Client: How does a binder grip a surface that mixes charge with grease? This site on DnaJ homolog subfamily C member 24 has a largely acidic helix studded with leucines, next to strands and loops carrying hydrophobic side chains, serines and cysteines.

The target sequence is: MMAVEQMPKKDWYSILGADPSANISDLKQKYQKLILMYHPDKQSTDVPAGTVEECVQKFIEIDQAWKILGNEETKREYDLQRCEDDLRNVGPVDAQVYLEEMSWNEGDHSFYLSCRCGGKYSVSKDEAEEVSLISCDTCSLIIELLHYN

The starting minibinder, of 74 residues, is: GLEKAMKGMSKKEKRAFLKRRMKRHARRSLYRIAMEQLREQRKARKEKDPNYDMRLKAVMKLLKELRAAIKAID

Co-folded model of the target and the binder:
Amino acid sequence: MMAVEQMPKKDWYSILGADPSANISDLKQKYQKLILMYHPDKQSTDVPAGTVEECVQKFIEIDQAWKILGNEETKREYDLQRCEDDLRNVGPVDAQVYLEEMSWNEGDHSFYLSCRCGGKYSVSKDEAEEVSLISCDTCSLIIELLHYN
Amino acid sequence: GLEKAMKGMSKKEKRAFLKRRMKRHARRSLYRIAMEQLREQRKARKEKDPNYDMRLKAVMKLLKELRAAIKAID
């Protein structure tokens, strides 16, 4: 099954032209070269006048990528999100559900859904807003918890 | 269940069916382990665990190894 979504996620490493294993020093070099190339005040005469809007868009994207990849804490969280996305692409997802499709358990303050294996999917209220994948407690099936924007 | 799914199969067909089923179970079990590690690391961030950064590098390495193992089963 192909993982097709309506809103493709941006790959900040790709926008900087860097390998995902690059350290922050290497990323800084990539960022600095690109920002000088696409800065609105310093555009080369090699860029046709009709591409000024494209250069501005690239400048914005390059700066956005650096805001995430140029800080150790945000980079680590972004890399963790990438790992989740990669795992979702290789693993079987049995269903996509919204939280209101799940049942509520007042005793342990969790949402749950029965698995076809006889087990259940559960997520605590405290974790529900940050979790996108829930594993069955008994088998290896997985559901995706969808969030509204 | 399993016996009904194999009804009418030859010995060769049963072996192939069980092998495919074992591979699917192994992939899904490794995936569950990986997602549990991810969930625990995110819980540690929410709880402001002082060991969060120390454990993040090890968890990331484990997740990458588990993903590679899942892909290798096929």

Consultant: It has to cover nonpolar surface without leaving charged or polar groups cut off from both water and partners. Every structure and outcome discussed here is a computed prediction, and none is a measurement. Each trial modifies the running best and is compared with it. Residues belong to the binder unless we assign them to the target.

Client: The first trial is Arg45 to Lys with Met60 to Trp. Arg45 forms salt bridges with target Glu73 and Glu77, and Met60 rests against target Asp79, Leu80 and Cys83. What happens?

Consultant: The modelled interface deteriorates sharply, and the binder has no reliable placement. Tryptophan may be too bulky against the target helix, or lysine may bridge the glutamates less well, but the effects cannot be separated.

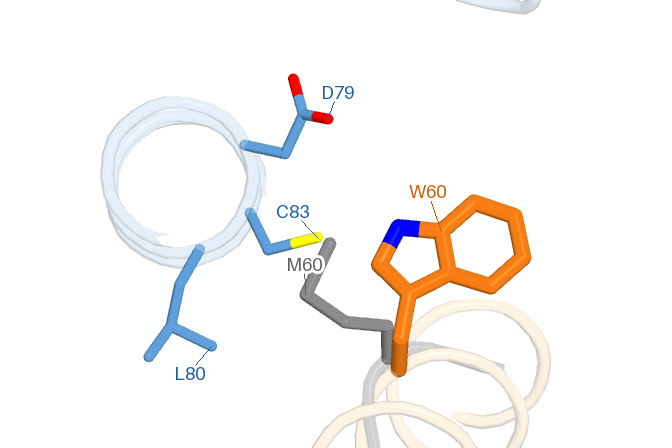
Met60 to Trp beside target Asp79, Leu80 and Cys83, with the old side chain gray, the new one orange and target residues blue. Each close-up shows one of several predicted models, with close polar atoms joined by dashes; only those that persist from model to model count as bonds in the text.

Client: What about Arg27 to Tyr, Arg32 to Ile and Ala34 to Met? Arg27 hydrogen-bonds to the backbone of target Val90, Arg32 grazes target Ser135, and Ala34 meets target Leu87.

Consultant: These are predicted to weaken binding greatly. No dependable complex emerges, so there are no new contacts to inspect. Crowding of target Leu87 by a side chain larger than alanine is one possible cause.

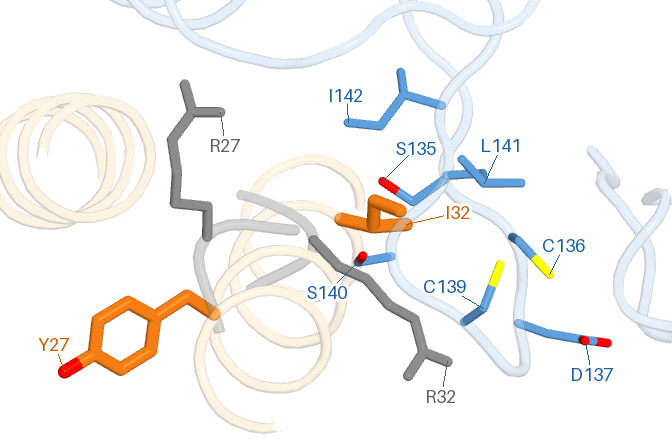
Arg32 to Ile and Arg27 to Tyr, with target residues including Ser135, Cys139, Ser140 and Ile142.

Client: Then Ala34 to Trp, Leu56 to Asp and Ile70 to His? Ala34 sits against target Leu87, Leu56 against target Arg76 and Leu80, and Ile70 against target Val90.

Consultant: The set is predicted to be strongly deleterious, again leaving the binder's position uncertain. Tryptophan may not fit where alanine does, and two hydrophobic contact residues turn polar at the same time.

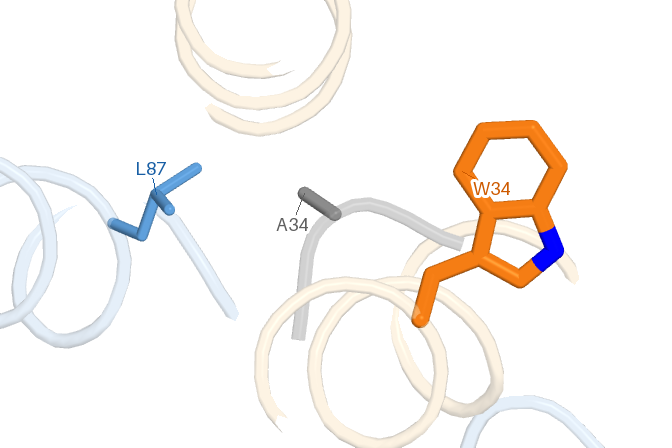
Ala34 to Trp beside target Leu87.

Client: How do Arg32 to Leu and Leu56 to Ser fare? Arg32 only brushes target Ser135, while Leu56 touches target Arg76 and Leu80.

Consultant: They are predicted to be about neutral, so the start remains the running best. Leu32 reaches target Leu133, while Ser56 keeps only a faint contact with target Arg76. A hydrophobic gain in one place may offset a loss in the other.

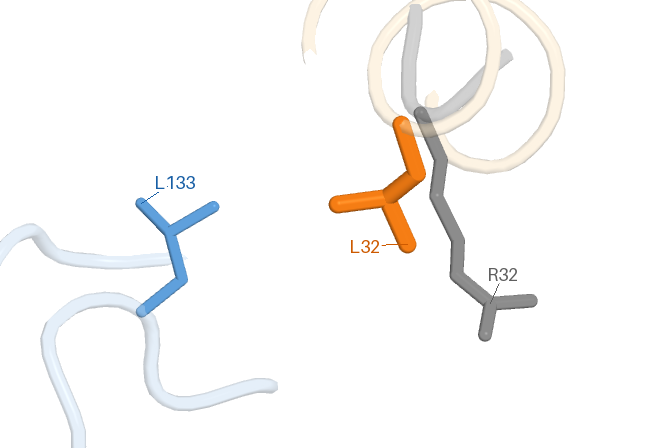
Arg32 to Leu beside target Leu133.

Client: And Arg28 to Glu with Tyr31 to Gln? Arg28 lies against target Pro92 and Ser140, and Tyr31 among target Leu87, Arg88, Gly91, Leu133 and Ile142.

Consultant: Binding is predicted to weaken severely, with no trustworthy arrangement of the two chains. Glutamine probably cannot fill the space of an aromatic ring, and reversing a positive charge near an acidic target may add to the cost.

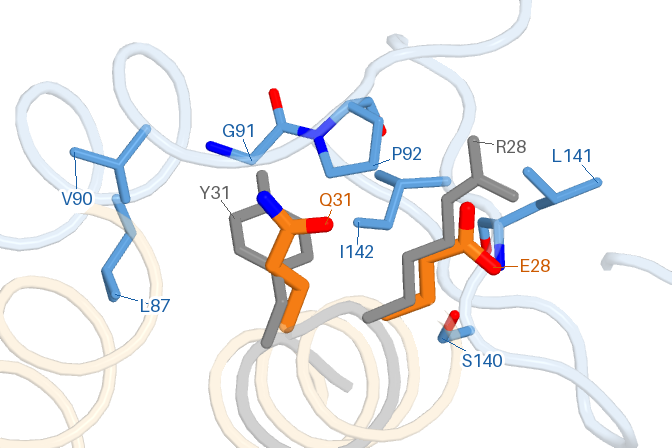
Tyr31 to Gln and Arg28 to Glu, with target residues including Leu87, Pro92, Ser140 and Ile142.

Client: Consider Arg24 to Met, Gln41 to Leu and Asn51 to Ser. Arg24 skims target Ser140, Gln41 skims target Leu80, and Asn51 has no lasting contact.

Consultant: The modelled interface improves, and this becomes the running best. Leu41 settles against target Leu80, Met24 just reaches target Ser135, and Ser51 still has no regular partner. The binder also shifts, bringing Leu38 onto target Cys83 and Tyr52 into a hydrogen bond with the backbone of target Arg76. Pairing leucine with leucine is a plausible reason, though no replacement is tested alone.

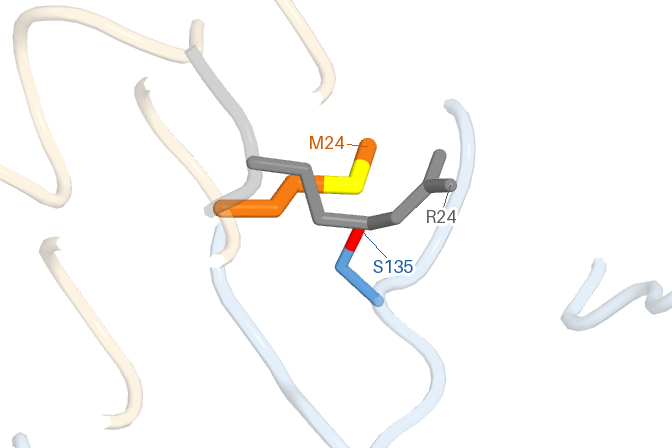
Arg24 to Met beside target Ser135.

Client: On that design, what of Arg27 to Glu and Leu63 to Gly? Arg27 now hydrogen-bonds to the backbone of target Ser140, and Leu63 covers target Cys83, Asp86 and Leu87.

Consultant: The pair is predicted to be deleterious. The binder moves, with Glu27 hardly reaching target Pro92 and Gly63 hardly reaching target Leu87. Glycine gives up nonpolar surface and tends to loosen helices, while a glutamate side chain cannot donate a hydrogen bond to a backbone carbonyl. Either could matter.

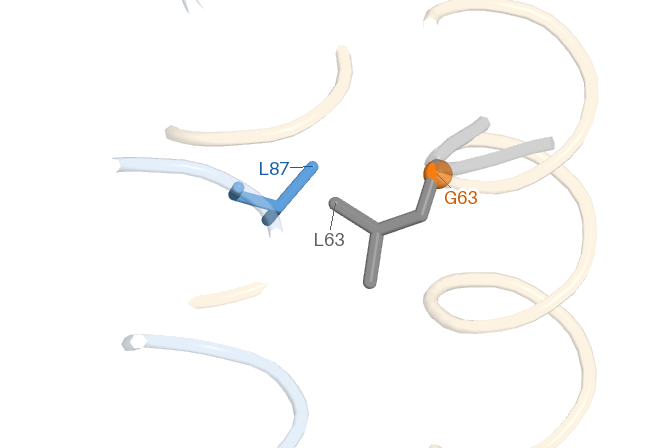
Leu63 to Gly beside target Leu87.

Client: Next come Arg42 to Gln, Tyr52 to His and Leu63 to Val. Arg42 pairs with target Glu77 and Glu84 and touches target Leu80. Tyr52 bonds to the backbone of target Arg76, and Leu63 covers target Cys83, Asp86 and Leu87.

Consultant: Together they are predicted to weaken binding. In a shifted complex, Gln42 offers a hydrogen bond to target Glu84 in place of the salt bridges, His52 touches target Arg76 without the backbone bond, and Val63 misses target Cys83. Each shorter side chain seems to do only part of the earlier job.

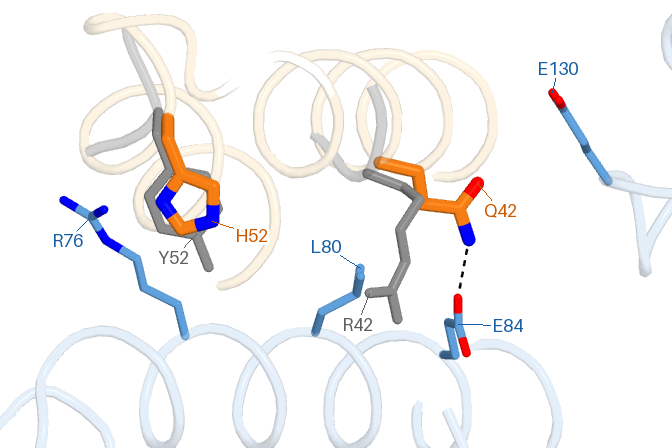
Arg42 to Gln and Tyr52 to His, with target Arg76, Leu80, Glu84 and Glu130.

Client: What about Tyr31 to Phe and Arg45 to Phe? In the running best, Tyr31 leans on target Leu87, while Arg45 bridges target Glu73 and Glu77 and touches target Leu80.

Consultant: These are predicted to strengthen binding, and both are carried forward. Phe31 contacts target Leu87, Ser135 and Ile142, and Phe45 lies across target Arg76, Glu77 and Leu80. Losing the hydroxyl may suit the largely nonpolar surroundings of position 31. Charged residues also have hydrocarbon stems that a ring can cover, which may compensate for the salt bridges lost at position 45.

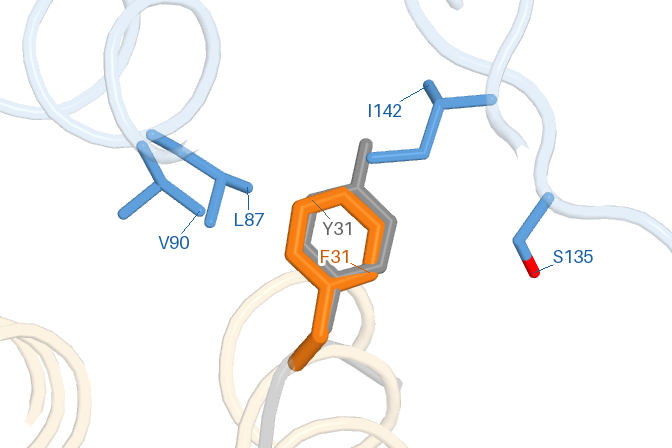
Tyr31 to Phe among target Leu87, Val90, Ser135 and Ile142.

Client: And His25 to Phe with Arg32 to Met? His25 has no consistent contact, and Arg32 now hydrogen-bonds to target Ser135 and the backbone of target Cys136.

Consultant: This pair is predicted to be beneficial and joins the running best. Phe25 rests on target Cys139 and Ser140, and Met32 on target Leu133 and Ile142. Arg21 and Arg28 gain hydrogen bonds to the backbone of target Thr138 and Cys136, respectively. The gain probably comes from covering the hydrophobic strand surface while other arginines satisfy the loop backbone.

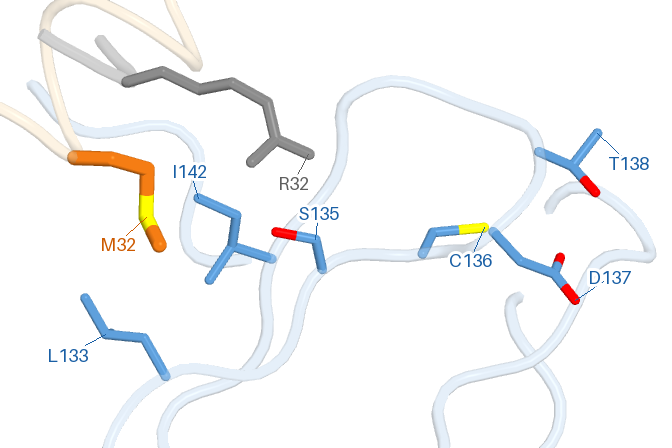
Arg32 to Met, with target residues including Leu133, Ser135, Cys136 and Ile142.

Client: How about Phe45 to Asn and Ile70 to Trp? Phe45 spans target Arg76, Glu77 and Leu80, and Ile70 meets target Val90.

Consultant: The modelled interface holds roughly level, and neither replacement is kept. Asn45 hydrogen-bonds to target Glu77 and still touches target Leu80, while Trp70 stays on target Val90. A ring at position 45 therefore appears dispensable, at least in this pairing.

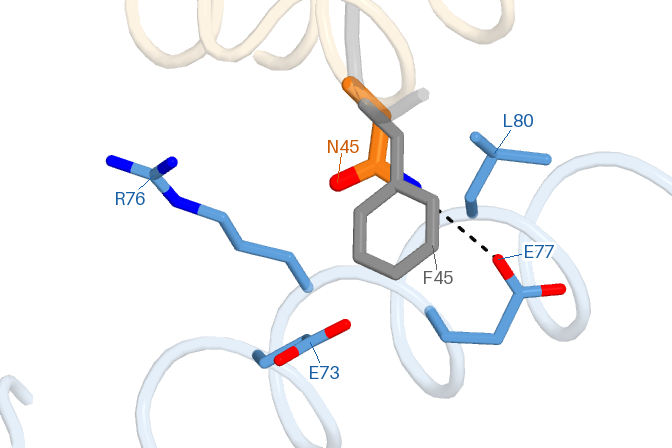
Phe45 to Asn near target Glu73, Arg76, Glu77 and Leu80.

Client: Take Phe25 to Trp and Phe31 to Tyr. Phe25 touches target Cys139 and Ser140, and Phe31 now sits among target Leu87, Gly91, Pro92, Val93, Leu133 and Ile142.

Consultant: The modelled interface deteriorates. Trp25 loses target Cys139, and Tyr31 loses target Leu133. That fits the idea that a hydroxyl is costly in this nonpolar pocket, although the larger ring at position 25 could also be responsible.

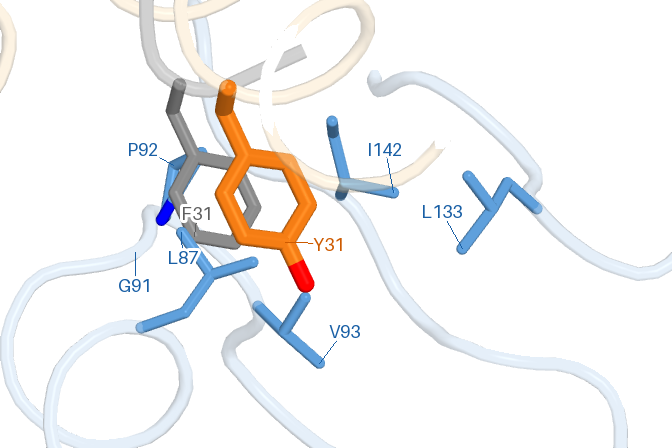
Phe31 to Tyr among target Leu87, Gly91, Pro92, Val93, Leu133 and Ile142.

Client: What follows from Arg21 to Ser and Tyr52 to Glu? Arg21 bonds to the backbone of target Thr138, and Tyr52 both lies against target Arg76 and bonds to its backbone.

Consultant: They are predicted to weaken binding greatly. Ser21 loses hold of the target, and although Glu52 forms a salt bridge with target Arg76, both Leu38 and Val59 come away from target Cys83. One charge pair on an otherwise acidic helix apparently cannot repay the lost backbone bonds and packing.

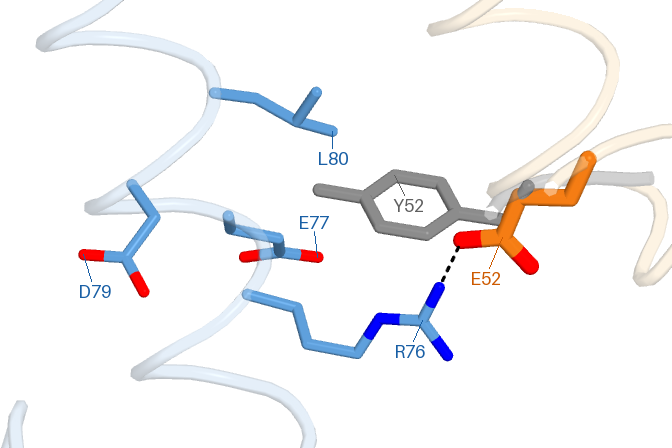
Tyr52 to Glu near target Arg76, Glu77, Asp79 and Leu80.

Client: Then Met24 to Asn, Arg28 to Ser and Met60 to Leu? Met24 grazes target Ser140, and Met60 now touches target Pro20. Arg28 runs along target Ser135, Ser140 and Ile142, bonding to the backbone of target Cys136 and Cys139.

Consultant: This trial is predicted to be deleterious. Ser28 bonds to the backbone of target Ser140 instead, Asn24 brushes target Cys139, and Leu60 meets target Cys83. Phe25 also loses target Cys139. Serine may be too short to span the loop as arginine does, though the other replacements may contribute.

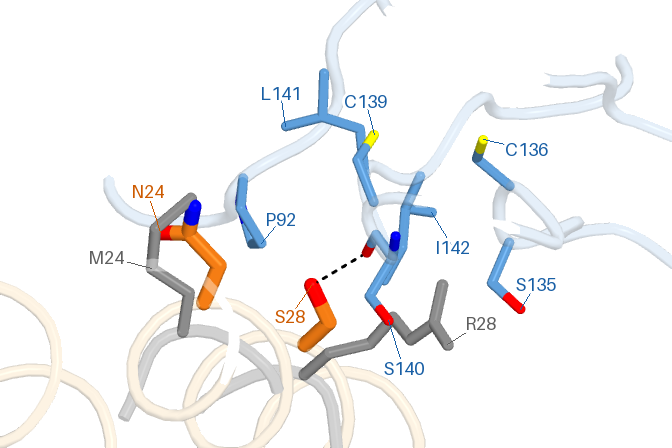
Arg28 to Ser and Met24 to Asn, with target residues including Ser135, Cys136, Cys139 and Ser140.

Client: What of Leu38 to Lys, Phe45 to Tyr and Tyr52 to Glu? Leu38 contacts target Cys83, Glu84 and Leu87, Phe45 covers target Arg76, Glu77 and Leu80, and Tyr52 holds target Arg76.

Consultant: The modelled interface deteriorates drastically, leaving no credible bound position. Lysine may bury a charge in the hydrophobic middle of the interface. However, Glu52 also appears in another large predicted loss, so lysine cannot be singled out.

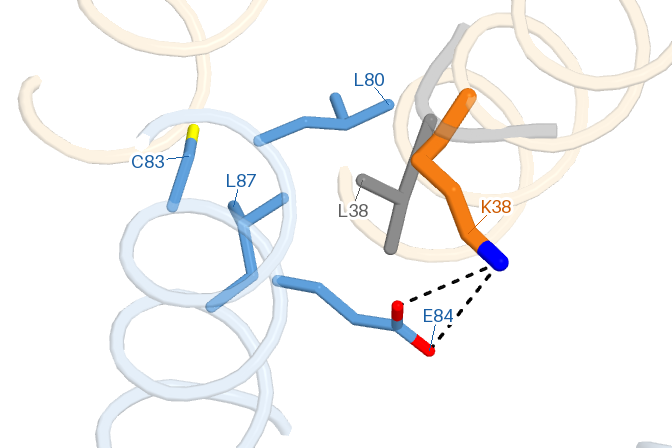
Leu38 to Lys near target Leu80, Cys83, Glu84 and Leu87.

Client: And Met24 to Ser, Leu41 to Phe and Tyr52 to Asp? Met24 skims target Ser140, Leu41 meets target Leu80, and Tyr52 bonds to the backbone of target Arg76.

Consultant: Binding is predicted to weaken. Ser24 and Phe41 keep the old partners, but Asp52 makes no sustained contact, and Leu38 loses target Cys83 and Leu87. Removing tyrosine is a likely contributor, since every trial that replaces it loses that backbone bond or a reliable complex altogether.

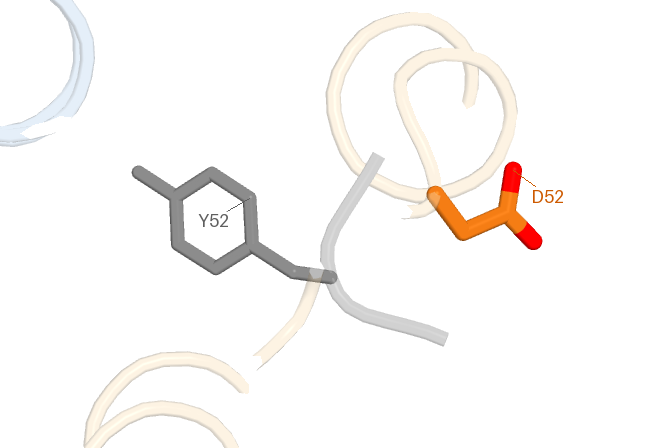
A close-up of Tyr52 to Asp.

Client: How do Ala34 to Tyr and Leu56 to Lys fare? Ala34 touches target Leu87, and Leu56 now rests on target Asp79.

Consultant: They are predicted to be highly deleterious. Tyr34 bonds to the backbone of target Cys83, and Lys56 pairs with target Asp79 but approaches the like charge of target Lys75. Meanwhile, Arg21 and Phe25 lose their contacts with the target loop. Bulk at position 34 may disturb the fit farther along the helix, consistent with the other enlargements there.

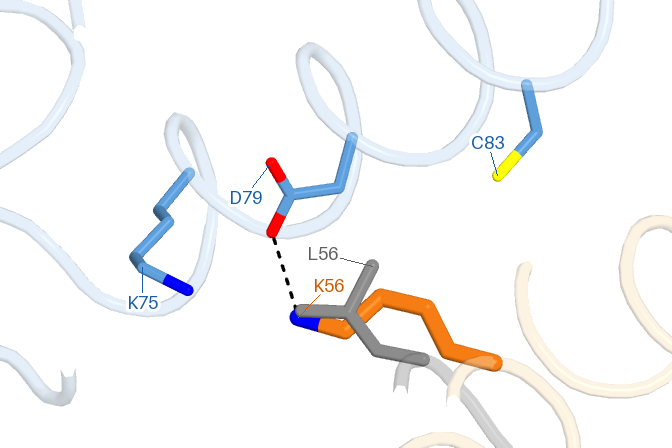
Leu56 to Lys near target Lys75, Asp79 and Cys83.

Client: Which design is best overall?

Consultant: The one combining Arg24 to Met, His25 to Phe, Tyr31 to Phe, Arg32 to Met, Gln41 to Leu, Arg45 to Phe and Asn51 to Ser. It is predicted to bind far better than the start, with a confidently modelled interface.

Its sequence is: GLEKAMKGMSKKEKRAFLKRRMKMFARRSLFMIAMEQLRELRKAFKEKDPSYDMRLKAVMKLLKELRAAIKAID

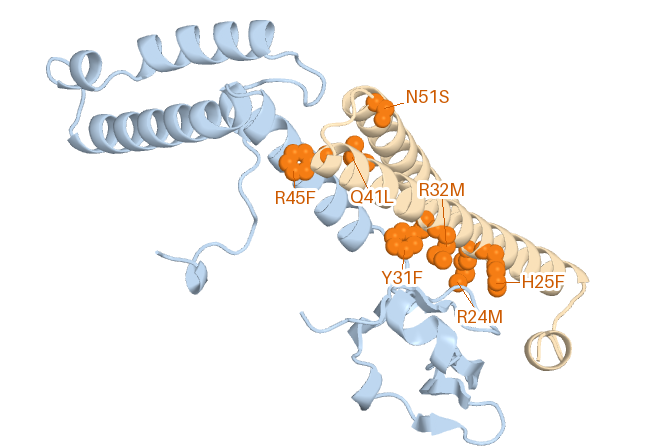
The whole final complex, with the target pale blue, the binder pale orange and side chains that differ from the start as orange spheres.

Client: So what does this target want from a binder?

Consultant: The predictions favor a hydrophobic strip with polar anchors, although the grouped replacements make each position's role an inference. Phe31, Met32 and Met35 cover the patch around target Leu87, Leu133 and Ile142, and Phe25 covers target Cys139 and Ser140. Leucines at positions 38, 41 and 63 follow the target helix along its Leu80, Cys83 and Leu87. Position 45 accepts phenylalanine and apparently asparagine.

For anchors, the predictions favor long hydrogen-bond donors that reach the target backbone: Arg21 and Arg28 at the cysteine-bearing loop, and Tyr52 at target Arg76. Arg42, Asp53 and Arg67 add salt bridges to target Glu84, Arg76 and Asp86, respectively. The same predictions argue against enlarging Ala34, shrinking Leu63, adding polarity at position 31, putting charge at 38 or 56, or trading the backbone anchors for shorter or acidic side chains.